Student: The target is a YwqK family antitoxin from a Flavobacteriales bacterium.

Target sequence: MKDNSQNRYSKDEVVASNDGITCLKSDNKQLNGLVYSTYVNGQLQYEGNYRDGKRDGLVRWWSESGQLMTEGNYKDGKLDGLWSFWDENAQLNSEVSYKDGIEDGLCREWYVNGKLEEETYYKGGKKDGLFRSWSENGQLNSEVNYKGGKEDGLHSYWSENGQLLYERNYKDGKRDGLVRWWFENGQLKRESNYKDGKEEGLQRSWHENGQFKAEENYKDGEQVSEKRWDEEGNLINDETHFD

Starting minibinder: MEEEEERERRRRRREKRRELRKLFIQAMESGSDSAAEYALRAFFSVFPDFARVLRKLKKFLRRR

Computed backbone of the complex, before any changes:
């Protein structure tokens, strides 16, 4: 049987110095081994590994009922790799990837019903890469790419029934390019052009019955002209706005 | 309009959960088992007042 070669200490046997190095109280030497703590009822609460006084290796946290709630690793005192979080019912709640103490890589979160809620990529603590979210019924709800913490590219959004509700192009976190909306019945509702977060150029819209509703032109976020039709197809407004 | 408000509310809730997770890790690293337990319980519960929870945790951790 493999004897655990690392020493095991209660939290009361160790002390952290001002510079963040954990030492054994008995001889004041840098800690090498496992530190644990318990609840008042005697159940294990925490176990953490140390090397040369710094957190290094596996860390675990339990609830008072004995359920593993958190598990992850440290490397040279910093969060490293995958950290997992479970609820009291042993259902996986979240997974977070770390590098050098900072979110880096894939992060996932789940609903209590066990279905995936969100999937996000991080780089240096900021969203970077694909983002997806789902409704509680498992339907894909949102999808967009991030760069440097800001939306970049096409953002698609669906209803809980799977109906595409909008597609919006983003650049540096602002609407830029084509933007479309749909009615819940699947008919195109509005098609707009944006530049640097403001309406620019042609905007078109339709009535819920599919008949053409309006054609508008914008300059720097201001409407400069419009034509409008009623649900029977009759032109009901035709205006040009002068500054 | 309702869809954008709902999306924003879900986004804000997710951000608050992320912040509570960070505070749990901070409490665990500080050696404050009671603060870590409080943060973890808050993380899994539906608290109506996240601001109050966050202020309480930050105040407690500051004393460490």

The structures and binding changes here are all computed by a model, not measured.

What do the binder changes R14->N and E29->D do?

Tutor: This mutant is expected to be a weaker binder. In the first helix, N14 trades a salt bridge to target E118 for a hydrogen bond. The shorter D29 forms a salt bridge with target R55 but stops packing against it and Y74. Either loss could matter.

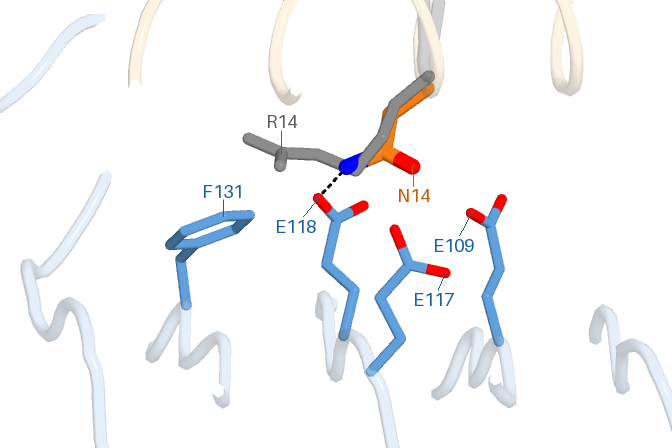
R14->N near target E118, with the old side chain gray, the new one orange and target residues blue. Only one of the repeated predictions is pictured each time, with dashes for its possible hydrogen bonds; the text goes by what most predictions agree on, which may be fewer bonds.

Student: How about F24->E with E29->R?

Tutor: Binding is predicted to be greatly impaired, and the model cannot place the binder reliably. F24, in the first helix, lay against target W61, T70 and F85, a largely aromatic surface probably unsuited to a charge. R29 might also repel target R55.

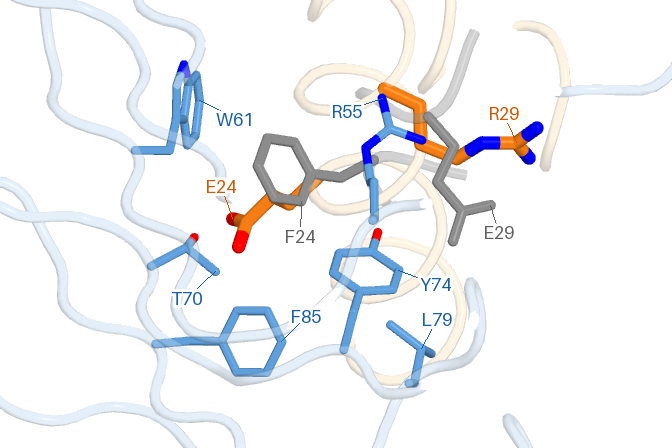
F24->E and E29->R with target R55, W61, Y74 and F85.

Student: And M28->D with F43->T?

Tutor: By the model, it is far less likely to bind, and no dependable pose emerges. M28 nestled among target Y46, V59, W61, Y74 and W83, where burying an aspartate should be costly. The second helix's F43 rested on target N93, so its replacement may contribute too.

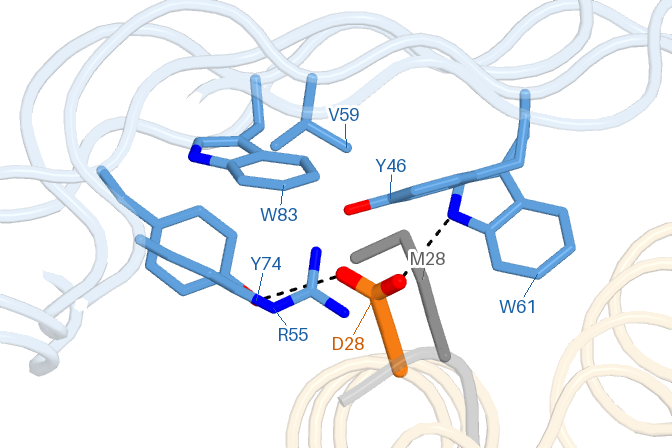
M28->D among target Y46, V59, W61, Y74 and W83.

Student: What happens with R18->Q and F43->E?

Tutor: The pair is predicted to impair binding. Neutral Q18, in the first helix, loses arginine's salt bridge to target E103 and its hydrogen bond and packing with Y122. E43 gives up the contact with target N93.

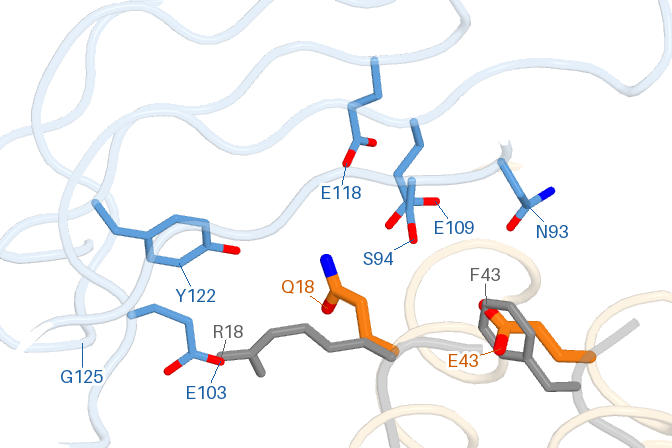
R18->Q and F43->E near target N93, E103 and Y122.

Student: What about S32->N and D33->S?

Tutor: We expect a stronger binder, and this becomes the best design so far. The contacts don't explain why. Loop position 32 has no lasting target contact either way, while S33, starting the second helix, loses a salt bridge to target K11 and most packing with Q45 and W61.

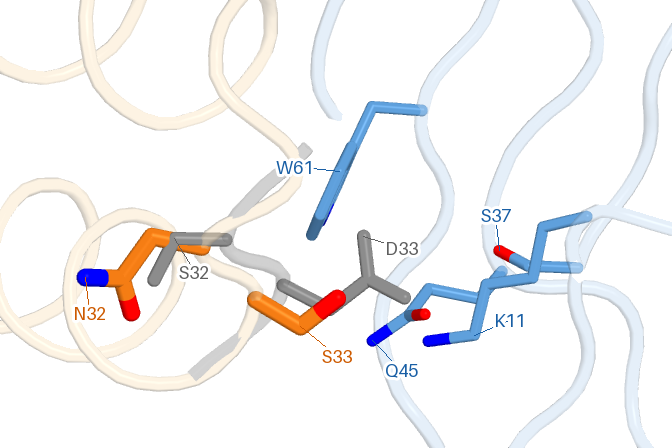
S32->N and D33->S near target K11, Q45 and W61.

Student: On that design, what do R14->K and E29->Q do?

Tutor: They make binding less likely, by the model. K14 moves its salt bridging from target E118 to E109 and E117. Q29 still packs against target R55 and Y74, but loses its charge and the hydrogen bond to Y74. Contacts at binder E3 and R7 also fall away.

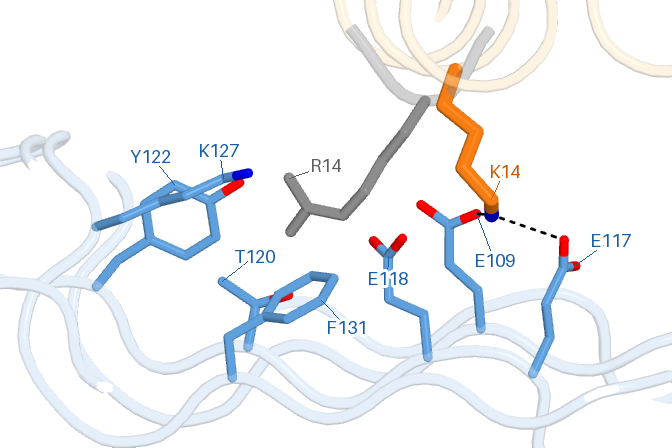
R14->K beside target E109, E117 and E118.

Student: How do R18->I and F24->H fare?

Tutor: A weaker binder is expected. Isoleucine cannot keep the salt bridge to target E103. H24 stays against target W61 and hydrogen-bonds to T70, but leaves F85, perhaps because a smaller, more polar ring covers this patch poorly.

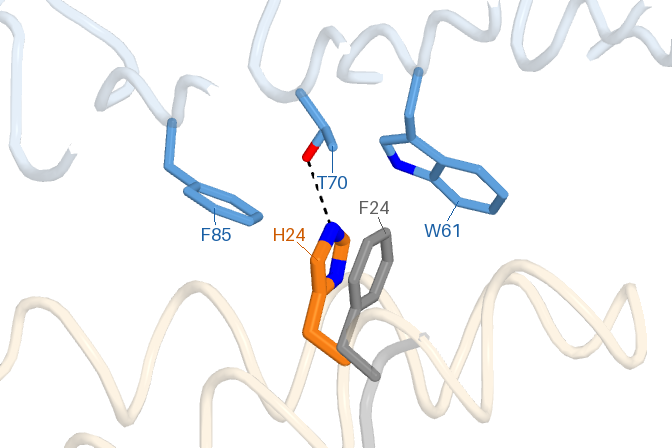
F24->H with target W61, T70 and F85.

Student: And R18->K with E29->N?

Tutor: These are predicted to impair binding. K18 pairs with target E118 instead of E103 and sits near the like-charged K127. N29 keeps hydrogen bonds to target R55 and Y74 but no longer packs against them. Reach may matter at both positions.

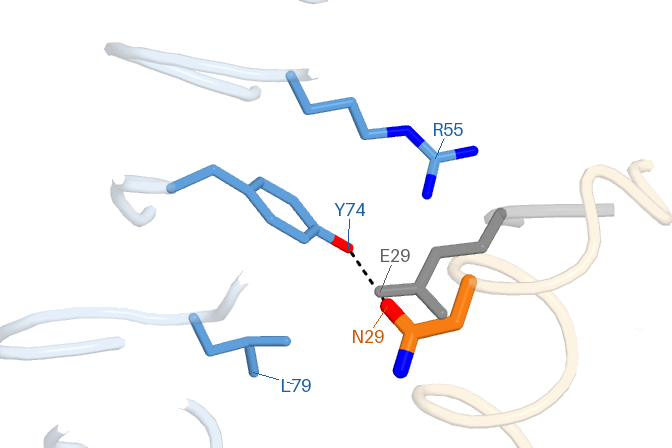
E29->N near target R55 and Y74.

Student: What of E29->K and L40->H?

Tutor: This mutant is expected to be a much weaker binder, with no trustworthy placement. Lysine would bring positive charge toward target R55, and histidine puts polarity where the second helix's L40 packed against target W61 and M69. Either could be responsible.

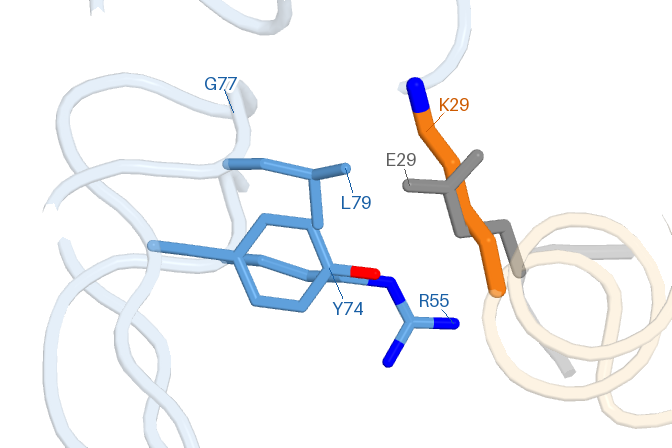
E29->K near target R55 and Y74.

Student: What follows from R7->L and E15->A?

Tutor: Predicted binding is about the same, so neither is kept. Early in the first helix, L7 loses a hydrogen bond to target Y166 and most packing with H155, Y157 and Y166. Removing a positive charge near target R168 may compensate. E15 only grazed target K127.

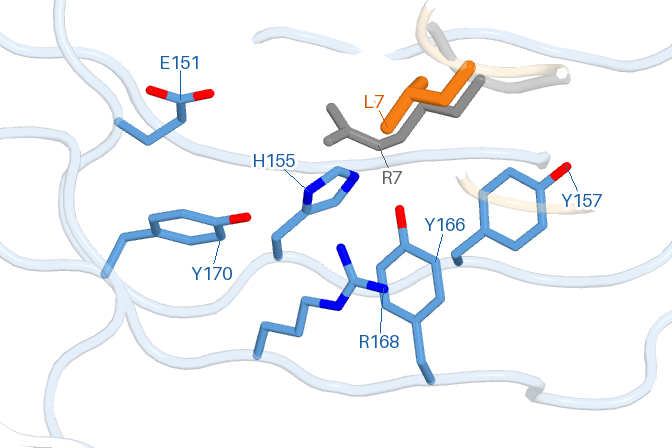
R7->L near target H155, Y157, Y166 and R168.

Student: How about E29->D with E37->V?

Tutor: The model finds it less likely to bind. Here D29 retains its contacts with target R55 and Y74 and adds a salt bridge to R55. In the second helix, V37 loses glutamate's hydrogen bonds and close packing with target Y39 and W61, which may be the larger cost.

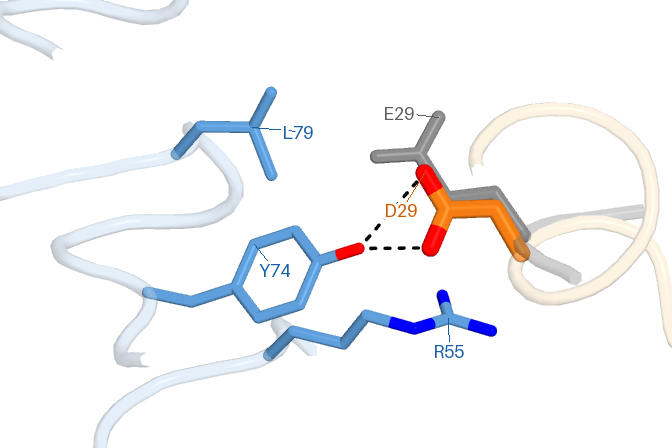
E29->D beside target R55 and Y74.

Student: And F44->L with V46->R?

Tutor: They are predicted to improve binding, giving a new best design so far. Late in the second helix, L44 keeps target M69, W86 and N93, exchanges D87 for F85, and hydrogen-bonds to N93 through its backbone. In the following loop, V46 had no stable contact, whereas the longer R46 packs against target Y111 and V112 and hydrogen-bonds to the W110 backbone. The credit can't be divided.

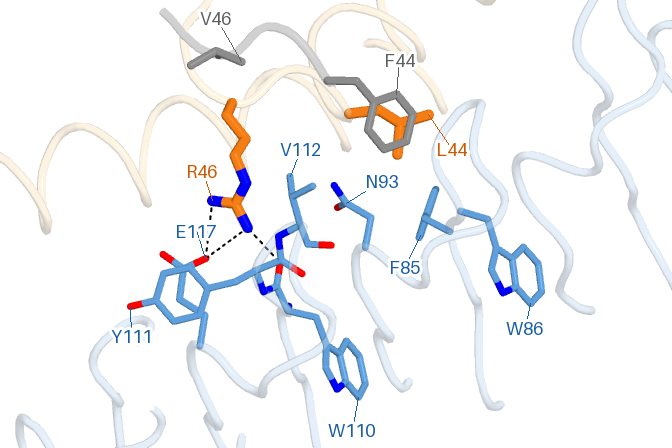
F44->L and V46->R with target F85, W86, N93, W110, Y111 and V112.

Student: What do R17->N and F43->Y do from there?

Tutor: Expected binding hardly moves, and both are dropped. N17, in the first helix, loses a salt bridge to target E109 and a hydrogen bond to N93. Y43 stays against target F85 and adds a hydrogen bond to S94, possibly offsetting that loss.

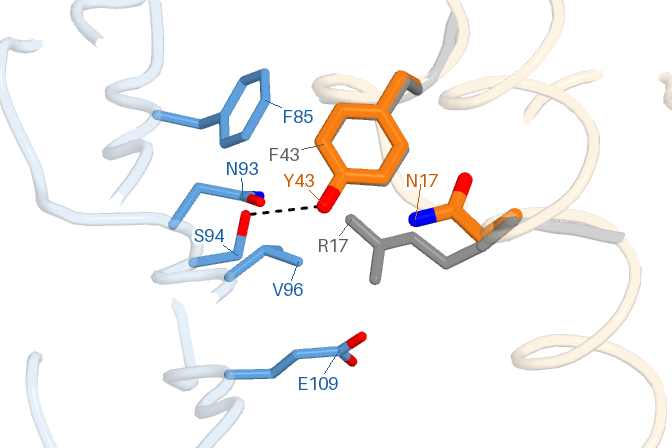
R17->N and F43->Y near target F85, N93, S94 and E109.

Student: What about S33->D and E37->I?

Tutor: This is expected to be a stronger binder and is now the best design so far. D33 restores the salt bridge to target K11 and packing with W61. I37 gives up hydrogen bonds to target Y39 and W61 but packs against Q45 and W61, as the smaller valine scarcely did. Since replacing D33 also accompanied a predicted gain, its own value is uncertain.

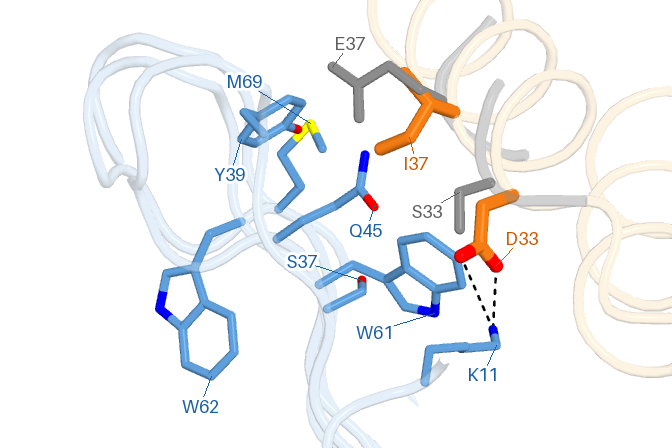
S33->D and E37->I near target K11, Y39, Q45 and W61.

Student: And E6->R with L44->A?

Tutor: The mutant is about as likely to bind, by the model, and isn't kept. Position 6, in the first helix, stays clear of the target. A44 touches target D87 instead of M69, F85, W86 and N93, while binder F43 and R46 pick up N93. Bulk at 44 seems dispensable here.

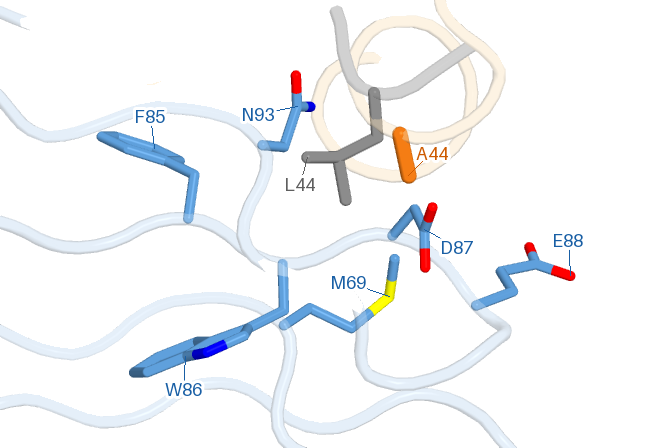
L44->A near target M69, F85, W86, D87 and N93.

Student: How about E6->R with the binder's R55->E?

Tutor: Predicted binding is essentially unchanged, so the best design so far stands. Neither position 6 nor position 55, in the third helix, engages the target before or after its charge is reversed.

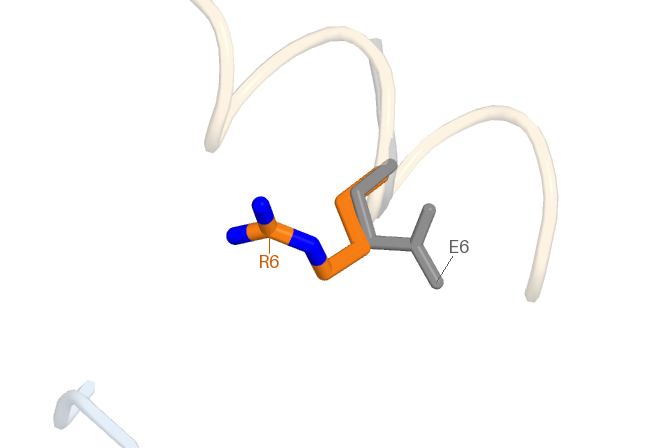
E6->R, with no target residue close enough to draw.

Student: And E6->R with S34->D?

Tutor: No real difference in binding is expected, and neither is kept. Position 34, in the second helix, makes no consistent target contact as serine or aspartate, and position 6 again makes none.

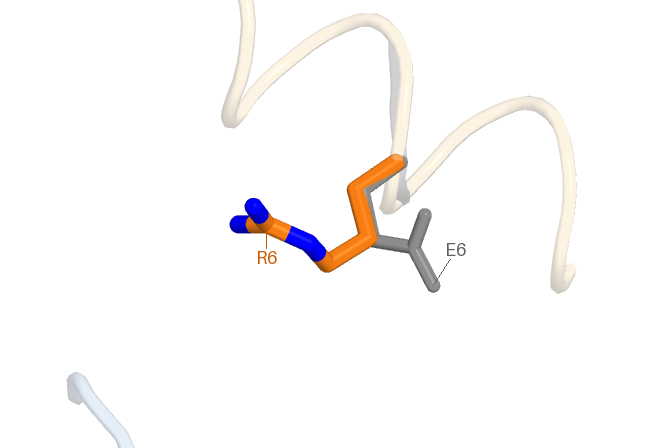
E6->R, with no target residue near enough to show.

Student: Which design is best overall?

Tutor: The one carrying S32->N, E37->I, F44->L and V46->R, with D33 restored. It is expected to be a much stronger binder than the start, and its interface is modelled with confidence.

Final sequence: MEEEEERERRRRRREKRRELRKLFIQAMESGNDSAAIYALRAFLSRFPDFARVLRKLKKFLRRR

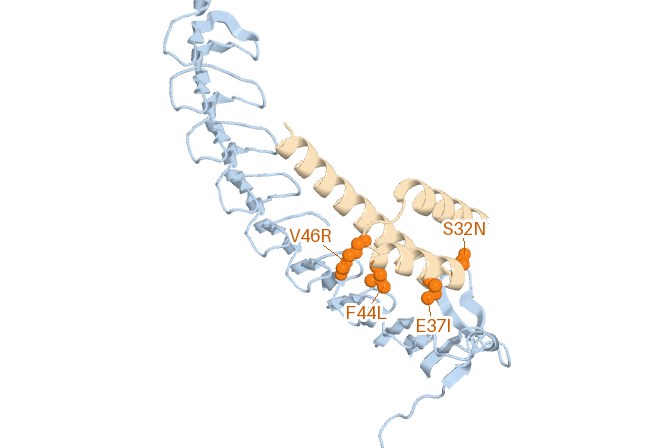
The final complex, with the target pale blue, the binder pale orange and side chains that differ from the start as orange spheres.

Student: What does this target want from a binder?

Tutor: The predictions favor hydrophobic side chains at binder F24, M28 and L40, covering the target's aromatic surface around W61, Y74, W83 and F85. They also favor arginine at 14 and 18, facing target E118 and E103, and glutamate at 29, beside target R55 and Y74. Binder R21, never varied, also lies against target F85 and pairs with E103.

At the edges, isoleucine at 37 against target W61 and arginine at 46 reaching the W110 backbone accompany predicted gains. Binder positions 6, 7, 15, 17, 34, 44 and 55 look more tolerant, and 43 accepts either phenylalanine or tyrosine.

The predictions argue against charged or polar side chains at 24, 28 and 40, positive charge at 29, and shorter replacements for R14 and R18. Because the changes came in pairs, each single-position preference remains an inference.